Changes to a minibinder against a NUDIX domain-containing protein

The target was a NUDIX domain-containing protein from Actinomycetota.

Target sequence: MAGSRETDGNKEQAADGARSEVRAAGGVISRGAGTDLELVIVHRPRYDDWTFPKGKAESGETDEQTAHREVLEETGFDCELGEELPSVTYRDHKNRSKIVRYWEMTIRSGVFEANDEVDILEWVSAAEAGERLTYDHDVDVLSAFLTLVSER

Starting binder sequence: MFSFLKGLSEKEKKRFARRLFKAAYQKSREEYAKTGDREEARKLFKELIRIFAAFLKENGLEEFADKIIKIFLQ

Modelled complex:
Amino acid sequence: MAGSRETDGNKEQAADGARSEVRAAGGVISRGAGTDLELVIVHRPRYDDWTFPKGKAESGETDEQTAHREVLEETGFDCELGEELPSVTYRDHKNRSKIVRYWEMTIRSGVFEANDEVDILEWVSAAEAGERLTYDHDVDVLSAFLTLVSER
Amino acid sequence: MFSFLKGLSEKEKKRFARRLFKAAYQKSREEYAKTGDREEARKLFKELIRIFAAFLKENGLEEFADKIIKIFLQ
């Protein structure tokens, strides 16, 4: 298997779409509160990057279903979705627009095992997350999540 | 200047907070890019968060500042 839809760089389904927009969804998985607050970040060996778990929508899915399924596939975690976070838009390597929707997530069950998409999963503090995430658009999502948690 | 924070809607407060968090992360990432030292970049980030929390307290947003302190500084 060549890899996940998100990590392959192959966007055939999205590239052939009427709008050429790639739709994806994922989550910010957290645990704890206050000083014990931790978030999940994942390493993708194909890109050698650190990001939030996410993946491309499949035909007939809502974006919530995509987020739940892709997070389960990549992390092994069956998560409950909380509030939606701001989406991000960027261009993929074929210059196609990609929009990724994100939700807060908490784990109901599961265990991580390394796979073709994700070889390392880490729980990190809020401060460490911003240092470790590879992409500025992921820092935007992180900042929105922290705003939401800080107001509760 | 910053007394305008007391008059902000909840939505406006969220946008302001997002910008300040983003700015702190951006400064930390710039510091890491210059020095290669993650521990120093983390120290800078936490210092900026302390400044952010102090600013919020001075502007009547004490509960919000306390939550930020709990997340990052304790």
């Amino acid at each position: 298997m060549a890899g996940s839809r998100e990590t392959d760089g192959n966007k055939e389904q999205a590239a052939d779409g009427a709008r050429s927009e790639v739709r994806a969804a994922g989550g910010v998985i957290s645990r704890g509160a206050g000083t014990d607050l931790e978030l999940v970040i994942v390493h993708r060996p194909r890109y050698d990057d650190w990001t939030f778990p996410k993946g491309k929508a499949e035909s007939g899915e809502t974006d919530e279903q995509t987020a739940h399924r892709e997070v389960l596939e990549e992390t092994g975690f069956d998560c409950e979705l909380g509030e939606e976070l701001p989406s991000v838009t960027y261009r993929d390597h074929k210059n196609r627009s990609k929009i990724v929707r994100y939700w807060e997530m908490t784990i109901r069950s599961g265990v991580f095992e390394a796979n073709d998409e994700v070889d390392i999963l880490e729980w990190v503090s809020a401060a460490e997350a911003g240092e470790r995430l590879t992409y500025d658009h992921d820092v935007d999502v992180l900042s929105a999540f922290l705003t939401l948690v800080s107001e509760r | 200047m910053f007394s305008f924070l007391k008059g902000l809607s909840e939505k406006e407060k969220k946008r302001f907070a997002r910008r300040l968090f983003k700015a702190a992360y951006q400064k930390s990432r710039e510091e890491y890019a210059k020095t290669g030292d993650r521990e120093e970049a983390r120290k800078l980030f936490k210092e900026l968060i302390r400044i952010f929390a102090a600013f919020l307290k001075e502007n009547g947003l004490e509960e919000f500042a306390d939550k930020i302190i709990k997340i990052f500084l304790q």

Every structure described here, and every gain, loss or tie in binding, was a computational estimate rather than a measurement.

Introduced into the starting binder, which served as the first reference, A17Q/K22Y/Y25V/I71L was a predicted setback for binding. On binder helix 1, Ala17 had touched target Thr147, Lys22 had formed a salt bridge with target Asp140, and Tyr25 had rested on target Gly130, Val139, Leu142 and Leu146. Ile71, on helix 3, had met target Ser150. The new design could not be placed reliably. Losing a charge pair and a large ring may have hurt, but no single change could be blamed.

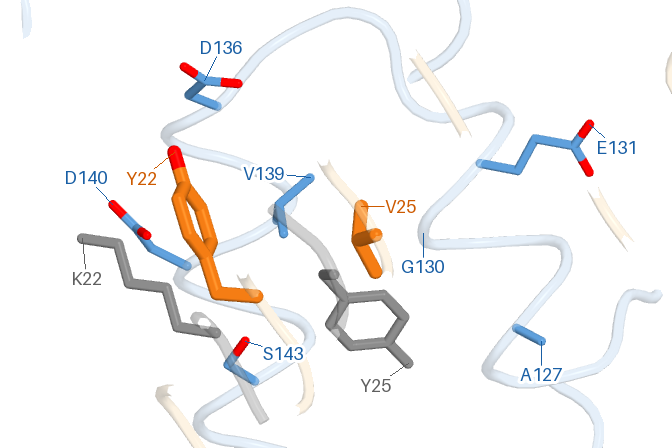
Binder changes Y25V and K22Y near target Gly130, Val139 and Asp140, with old side chains gray, new ones orange and target residues blue. Each close-up shows one of several predicted models, with close polar atoms joined by dashes; the text goes by what most predictions agree on, which may be fewer bonds.

R18Q made predicted binding stronger. Binder Arg18, on helix 1, had lain against target Ala144 and Thr147, and glutamine kept both contacts, though the hydrogen bond from its backbone to Thr147 dropped out. Elsewhere, binder Arg38 gained a salt bridge with target Glu131. A shorter, neutral side chain may have suited this uncharged patch better than arginine did. This design became the reference.

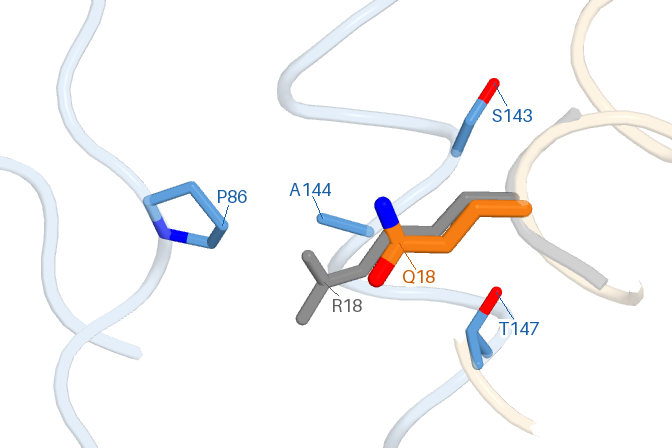
Binder change R18Q beside target Ser143, Ala144 and Thr147.

With Q18K/F21Y/K22E/K70H swapped in, the binder ended up far weaker in the prediction. In the reference, binder Phe21 had covered target Ser143, Leu146 and Thr147, Lys22 had paired with target Asp140, and Lys70 had bonded to target Thr35 backbone to backbone. No trustworthy arrangement emerged for the new design. Glu22 would plausibly have been repelled by target Asp140, although its effect could not be separated from the rest. The reference stayed.

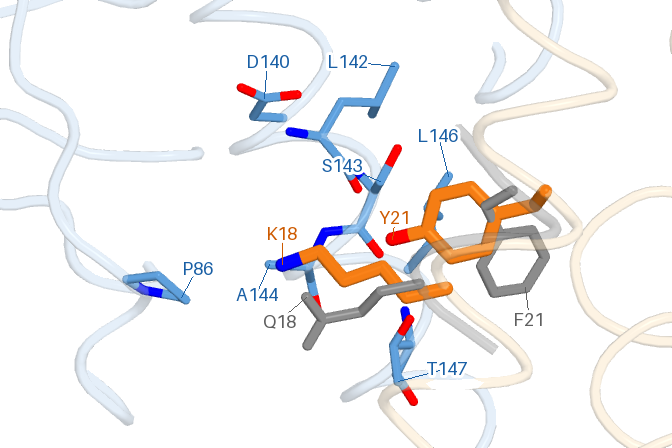
Binder changes F21Y and Q18K, overlaid on the reference pose, near target Ala144, Leu146 and Thr147.

Y25W/Y32F/F64Y/I71T gave what was likely a far poorer binder than the reference. Binder Tyr25 had occupied the patch around target Val139 and Leu142, while Tyr32 had only grazed target Glu131. On helix 3, Phe64 had touched target Ser150, and Ile71 had reached target Gly34, Val149 and Ser150. The new contacts were too uncertain to read. Tryptophan may have been too bulky, or threonine too polar, and none of the changes was kept.

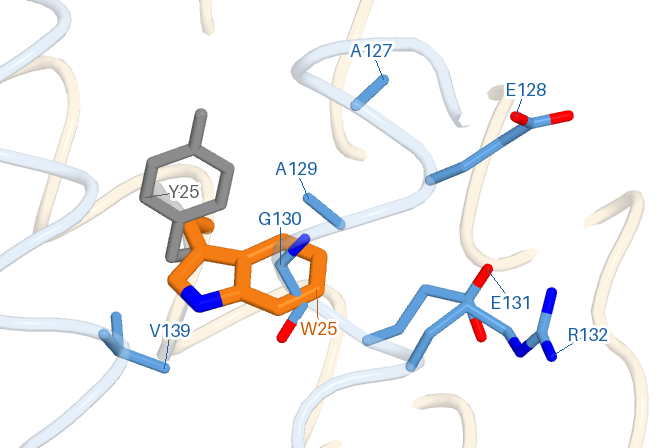
Binder change Y25W, overlaid on the reference pose, near target Ala127, Gly130 and Val139.

Y25F was a large gain for predicted binding. Removing the hydroxyl cost binder residue 25 its hydrogen bond to the backbone of target Ala126, but the ring stayed against target Gly130, Val139, Leu142 and Leu146. Binder Phe64 also picked up target Thr147 and Glu151. A hydroxyl has to shed water to enter a mostly nonpolar site, and the hydrogen bond here perhaps did not repay that cost. The reference now carried R18Q/Y25F.

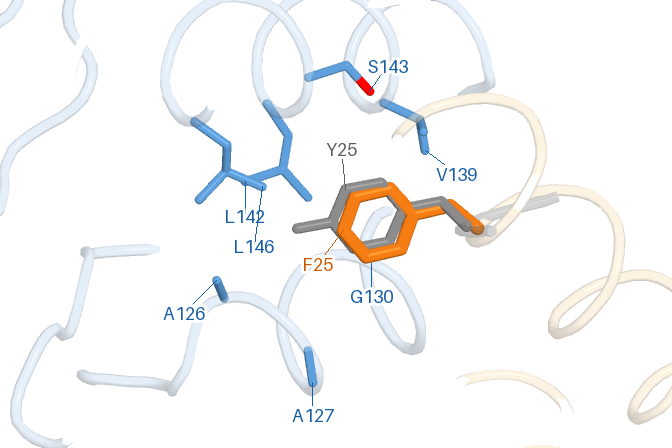
Binder change Y25F among target Ala126, Gly130, Val139, Leu142 and Leu146.

Introduced into this reference, R29Y/R38N/I68F/Q74M was a major predicted setback. Binder Arg29, on helix 1, had hydrogen-bonded to the target backbone at Gly130, Leu133 and Thr134 and paired with target Asp136. Arg38, on helix 2, had paired with target Glu131. Binder Ile68 had just brushed target Ser150, and Gln74 had touched target Thr35. The design found no dependable position on the target, so the effect of removing both arginines could not be told apart from that of adding bulk at 68. It was dropped.

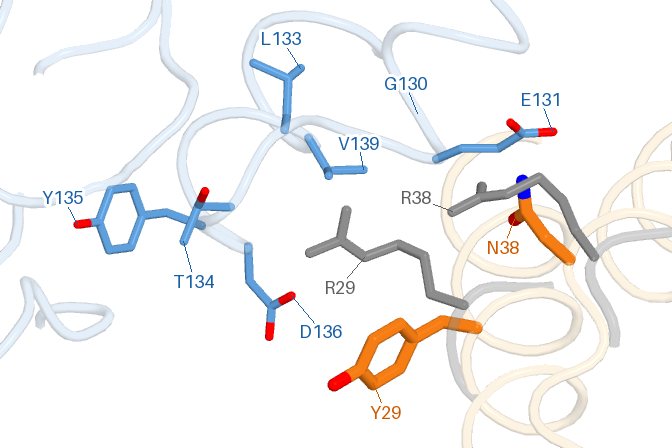
Binder changes R29Y and R38N, overlaid on the reference pose, near target Gly130, Glu131 and Asp136.

Q74S made predicted binding essentially no different. Gln74, the binder's last residue, had leaned on Thr35 in a target loop, and serine did the same. Chain ends are often mobile and exposed, which may be why side-chain length mattered so little. The reference kept glutamine.

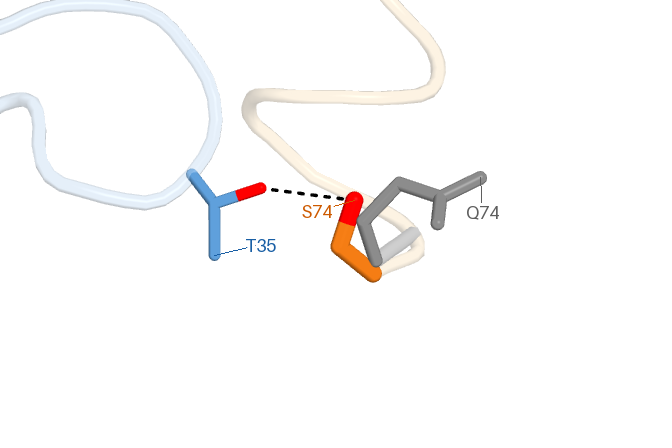
Binder change Q74S beside target Thr35.

With I71W swapped in, the design ended up a weaker predicted binder. Binder Ile71 had nestled against target Gly34, Leu37 and Leu146. Tryptophan lost Leu146 but added target Ala33, Val149 and Ser150, along with hydrogen bonds to the target backbone at Thr35 and Val149. Elsewhere, binder Gln18 and Phe64 stopped packing against target Thr147. The richer local contacts did not explain the decline, though the large ring may have disturbed the wider fit. Isoleucine stayed.

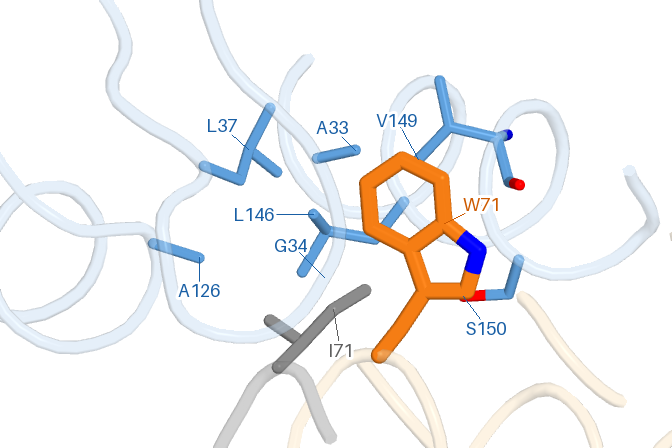
Binder change I71W among target Gly34, Leu37, Leu146 and Val149.

K70A left the binder likely on par with the reference. Like lysine, alanine at this helix 3 position touched target Gly34 and made a main-chain hydrogen bond with the backbone of target Thr35. Such a bond needs no particular side chain, which probably explained the tolerance. The change was not carried forward.

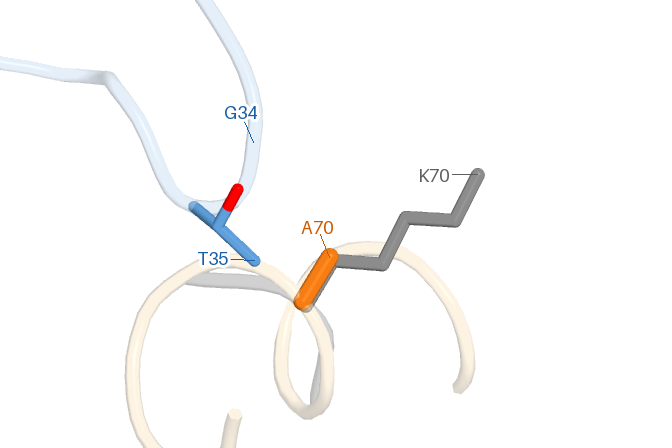
Binder change K70A beside target Gly34 and Thr35.

F25Q was a heavy loss for predicted binding. Binder Phe25 had covered target Gly130, Val139, Leu142 and Leu146, and with glutamine there the binder had no convincing placement. Because this change came alone, it showed directly how much the position mattered. A flexible, polar amide was presumably a poor substitute for a flat hydrophobic ring on this surface. Phe25 was retained.

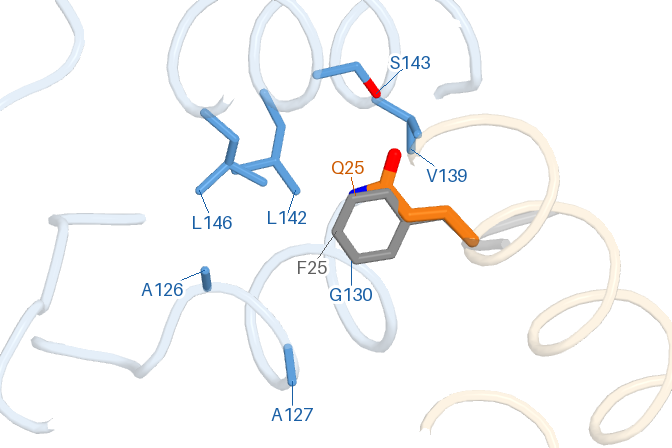
Binder change F25Q, overlaid on the reference pose, near target Gly130, Val139, Leu142 and Leu146.

Introduced together, Q18I/K22H/F25V/I71F was a setback for computed binding. The binder shifted on the target. Its Ile18 met target Ser143, Leu146 and Thr147, and His22 replaced the salt bridge to target Asp140 with hydrogen bonds to that residue and Ser143. Val25 reached only target Gly130, giving up Val139, Leu142 and Leu146, while Phe71 kept target Gly34 but lost Leu37 and Leu146. Thinner hydrophobic packing was a plausible cause, though no change was isolated. The reference stood.

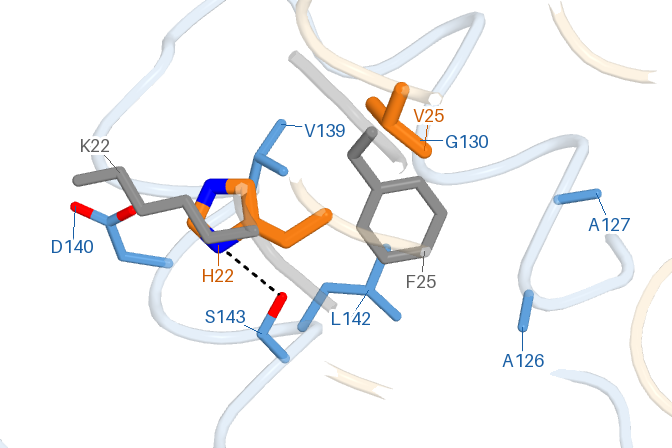
Binder changes F25V and K22H near target Gly130, Val139, Asp140 and Ser143.

F25Y/I71V/F72Y/Q74Y made predicted binding far weaker. Binder Phe72, on helix 3, had sat against target Ala126, Ala127 and Leu146, sharing that leucine with binder Phe25 and Ile71. The new design's placement was unreliable. It restored the hydroxyl whose removal had helped at 25, added another at 72 and shortened residue 71, so it may have weakened this whole nonpolar cluster. The part played by Tyr74 was unknown, and nothing was kept.

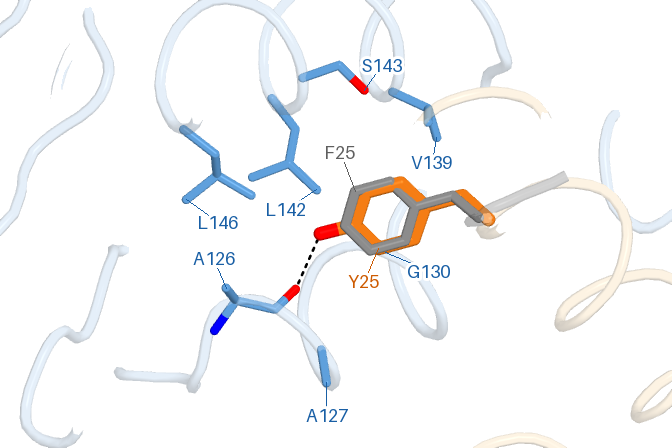
Binder change F25Y among target Ala126, Val139, Leu142 and Leu146.

With K14F/A17I/F64T/Q74N swapped in, the binder ended up stronger in the prediction. On helix 1, Lys14 had touched target Thr147 and Glu151, whereas Phe14 spread over target Pro86, Ala144, Thr147 and Leu148. Binder Ala17 had hardly reached target Thr147, but Ile17 packed against it and Glu151. Meanwhile, binder Thr64 kept only target Ser150, and Asn74 drew back to a faint contact with target Thr35. The added hydrophobic coverage from helix 1 seemed the likeliest reason, but the credit belonged to the set. All four changes entered the reference.

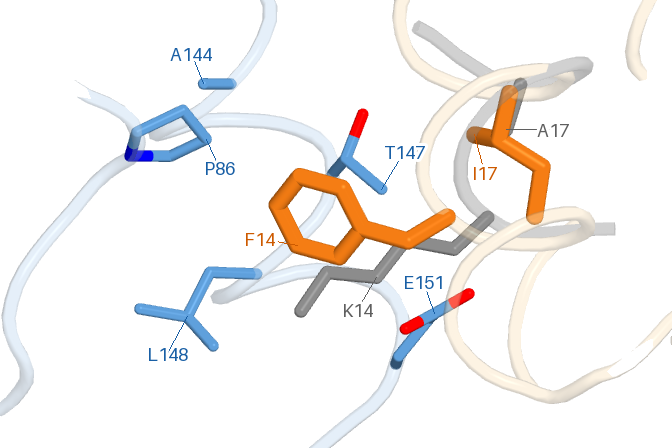
Binder changes K14F and A17I near target Pro86, Ala144, Thr147, Leu148 and Glu151.

R29H in this binder was predicted to be on par with the reference. Binder Arg29, which had already lost its salt bridge to target Asp136, still bonded to the target backbone at Gly130 and Leu133 and touched Val139. Histidine held only the bond to Gly130, suggesting that arginine's longer reach added little. The reference was unchanged.

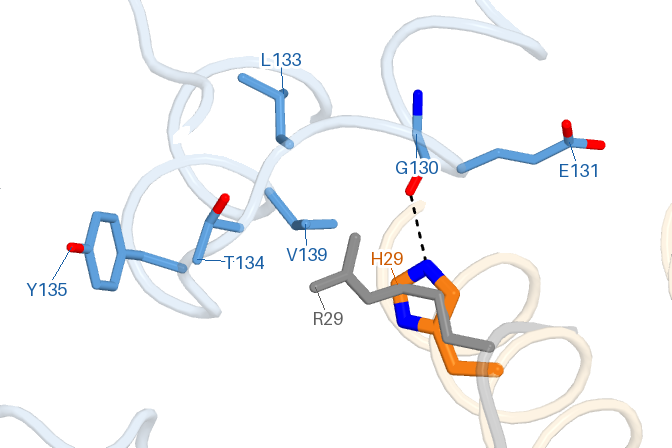
Binder change R29H near target Gly130, Leu133 and Val139.

R15E was neutral for modelled binding. Binder Arg15, on helix 1, had touched target Pro86, while glutamate made no lasting contact with the target. Binder Lys22 also lost a salt bridge to target Asp136. Since even a charge reversal was tolerated, position 15 was probably peripheral. Arginine stayed.

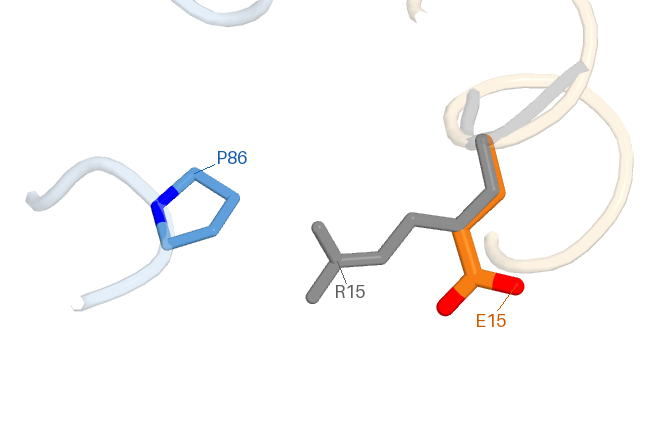
Binder change R15E beside target Pro86.

Introduced into the same reference, R29Q was a neutral change for predicted binding. Like histidine, glutamine kept the hydrogen bond to the backbone of target Gly130 and let go of Leu133 and Val139. Binder Arg15 also slipped off target Pro86. A polar side chain able to reach the target backbone appeared to be enough at 29. The change was not adopted.

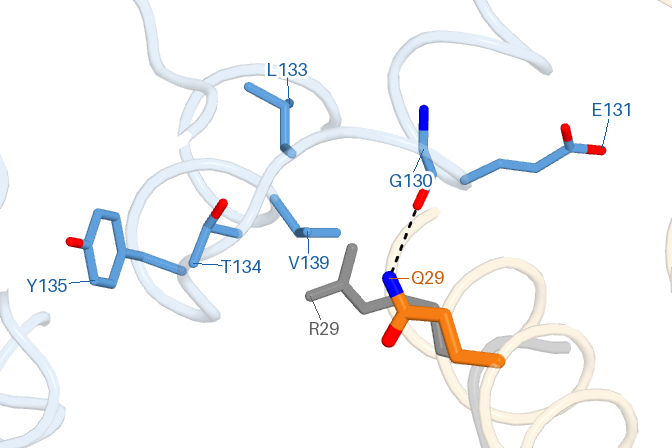
Binder change R29Q near target Gly130, Leu133 and Val139.

F21R made predicted binding far weaker. Binder Phe21, in the middle of helix 1, had lain across target Ser143, Leu146 and Thr147, and the arginine design could not be positioned with any certainty. The likely problem was trading a hydrophobic ring for a charge that none of those target residues could balance. Phe21 was kept.

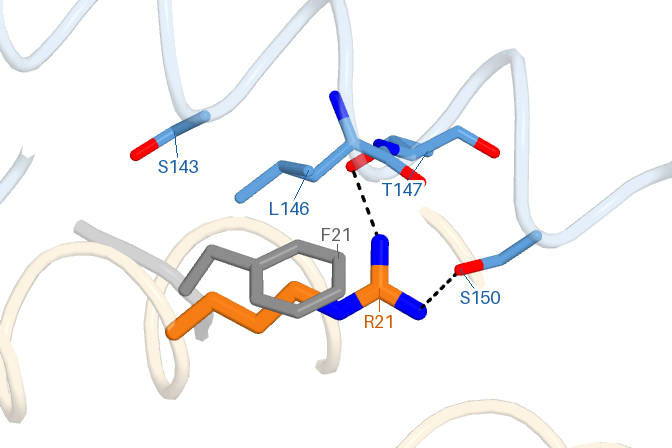
Binder change F21R, overlaid on the reference pose, near target Ser143, Leu146 and Thr147.

The best design overall carried K14F/A17I/R18Q/Y25F/F64T/Q74N. It was predicted to bind far better than the starting binder, and its interface was modelled with confidence.

Final binder sequence: MFSFLKGLSEKEKFRFIQRLFKAAFQKSREEYAKTGDREEARKLFKELIRIFAAFLKENGLEETADKIIKIFLN

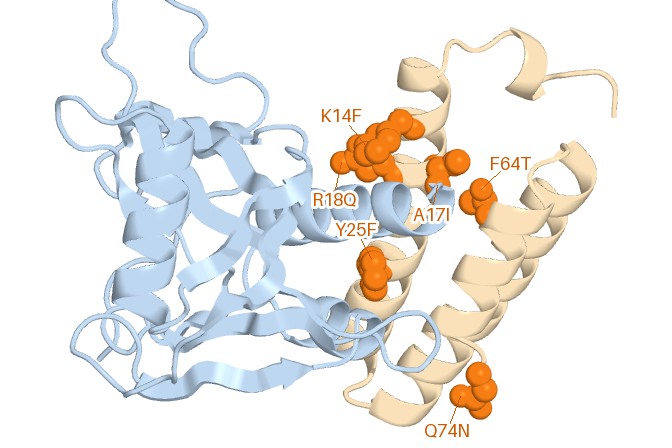
The whole final complex, with the target pale blue, the binder pale orange and side chains that differ from the start as orange spheres.

For this target, the predictions favored a hydrophobic stripe on binder helix 1, laid along the target helix that carries Val139, Leu142, Leu146 and Thr147. Binder Phe21 and Phe25 had the clearest support: arginine at 21 or glutamine at 25 was very costly, and phenylalanine far outperformed tyrosine at 25. Phe14 and Ile17 extended the stripe toward target Pro86 and Leu148, although they were only tested within a group. At binder position 18, neutral glutamine was preferred to arginine.

The favored designs also kept binder Lys22 opposite target Asp140, Ile71 against target Gly34 and Leu37, and Phe72 on target Ala126, Ala127 and Leu146, though neither 22 nor 72 was changed alone. Binder position 29 accepted arginine, histidine or glutamine, each bonding to the backbone of target Gly130, and binder positions 15, 70 and 74 tolerated the single changes tried. The predictions argued against charged or polar replacements for the central phenylalanines, against tryptophan at 71 and, less directly, against valine or tryptophan at 25 and an acidic residue at 22.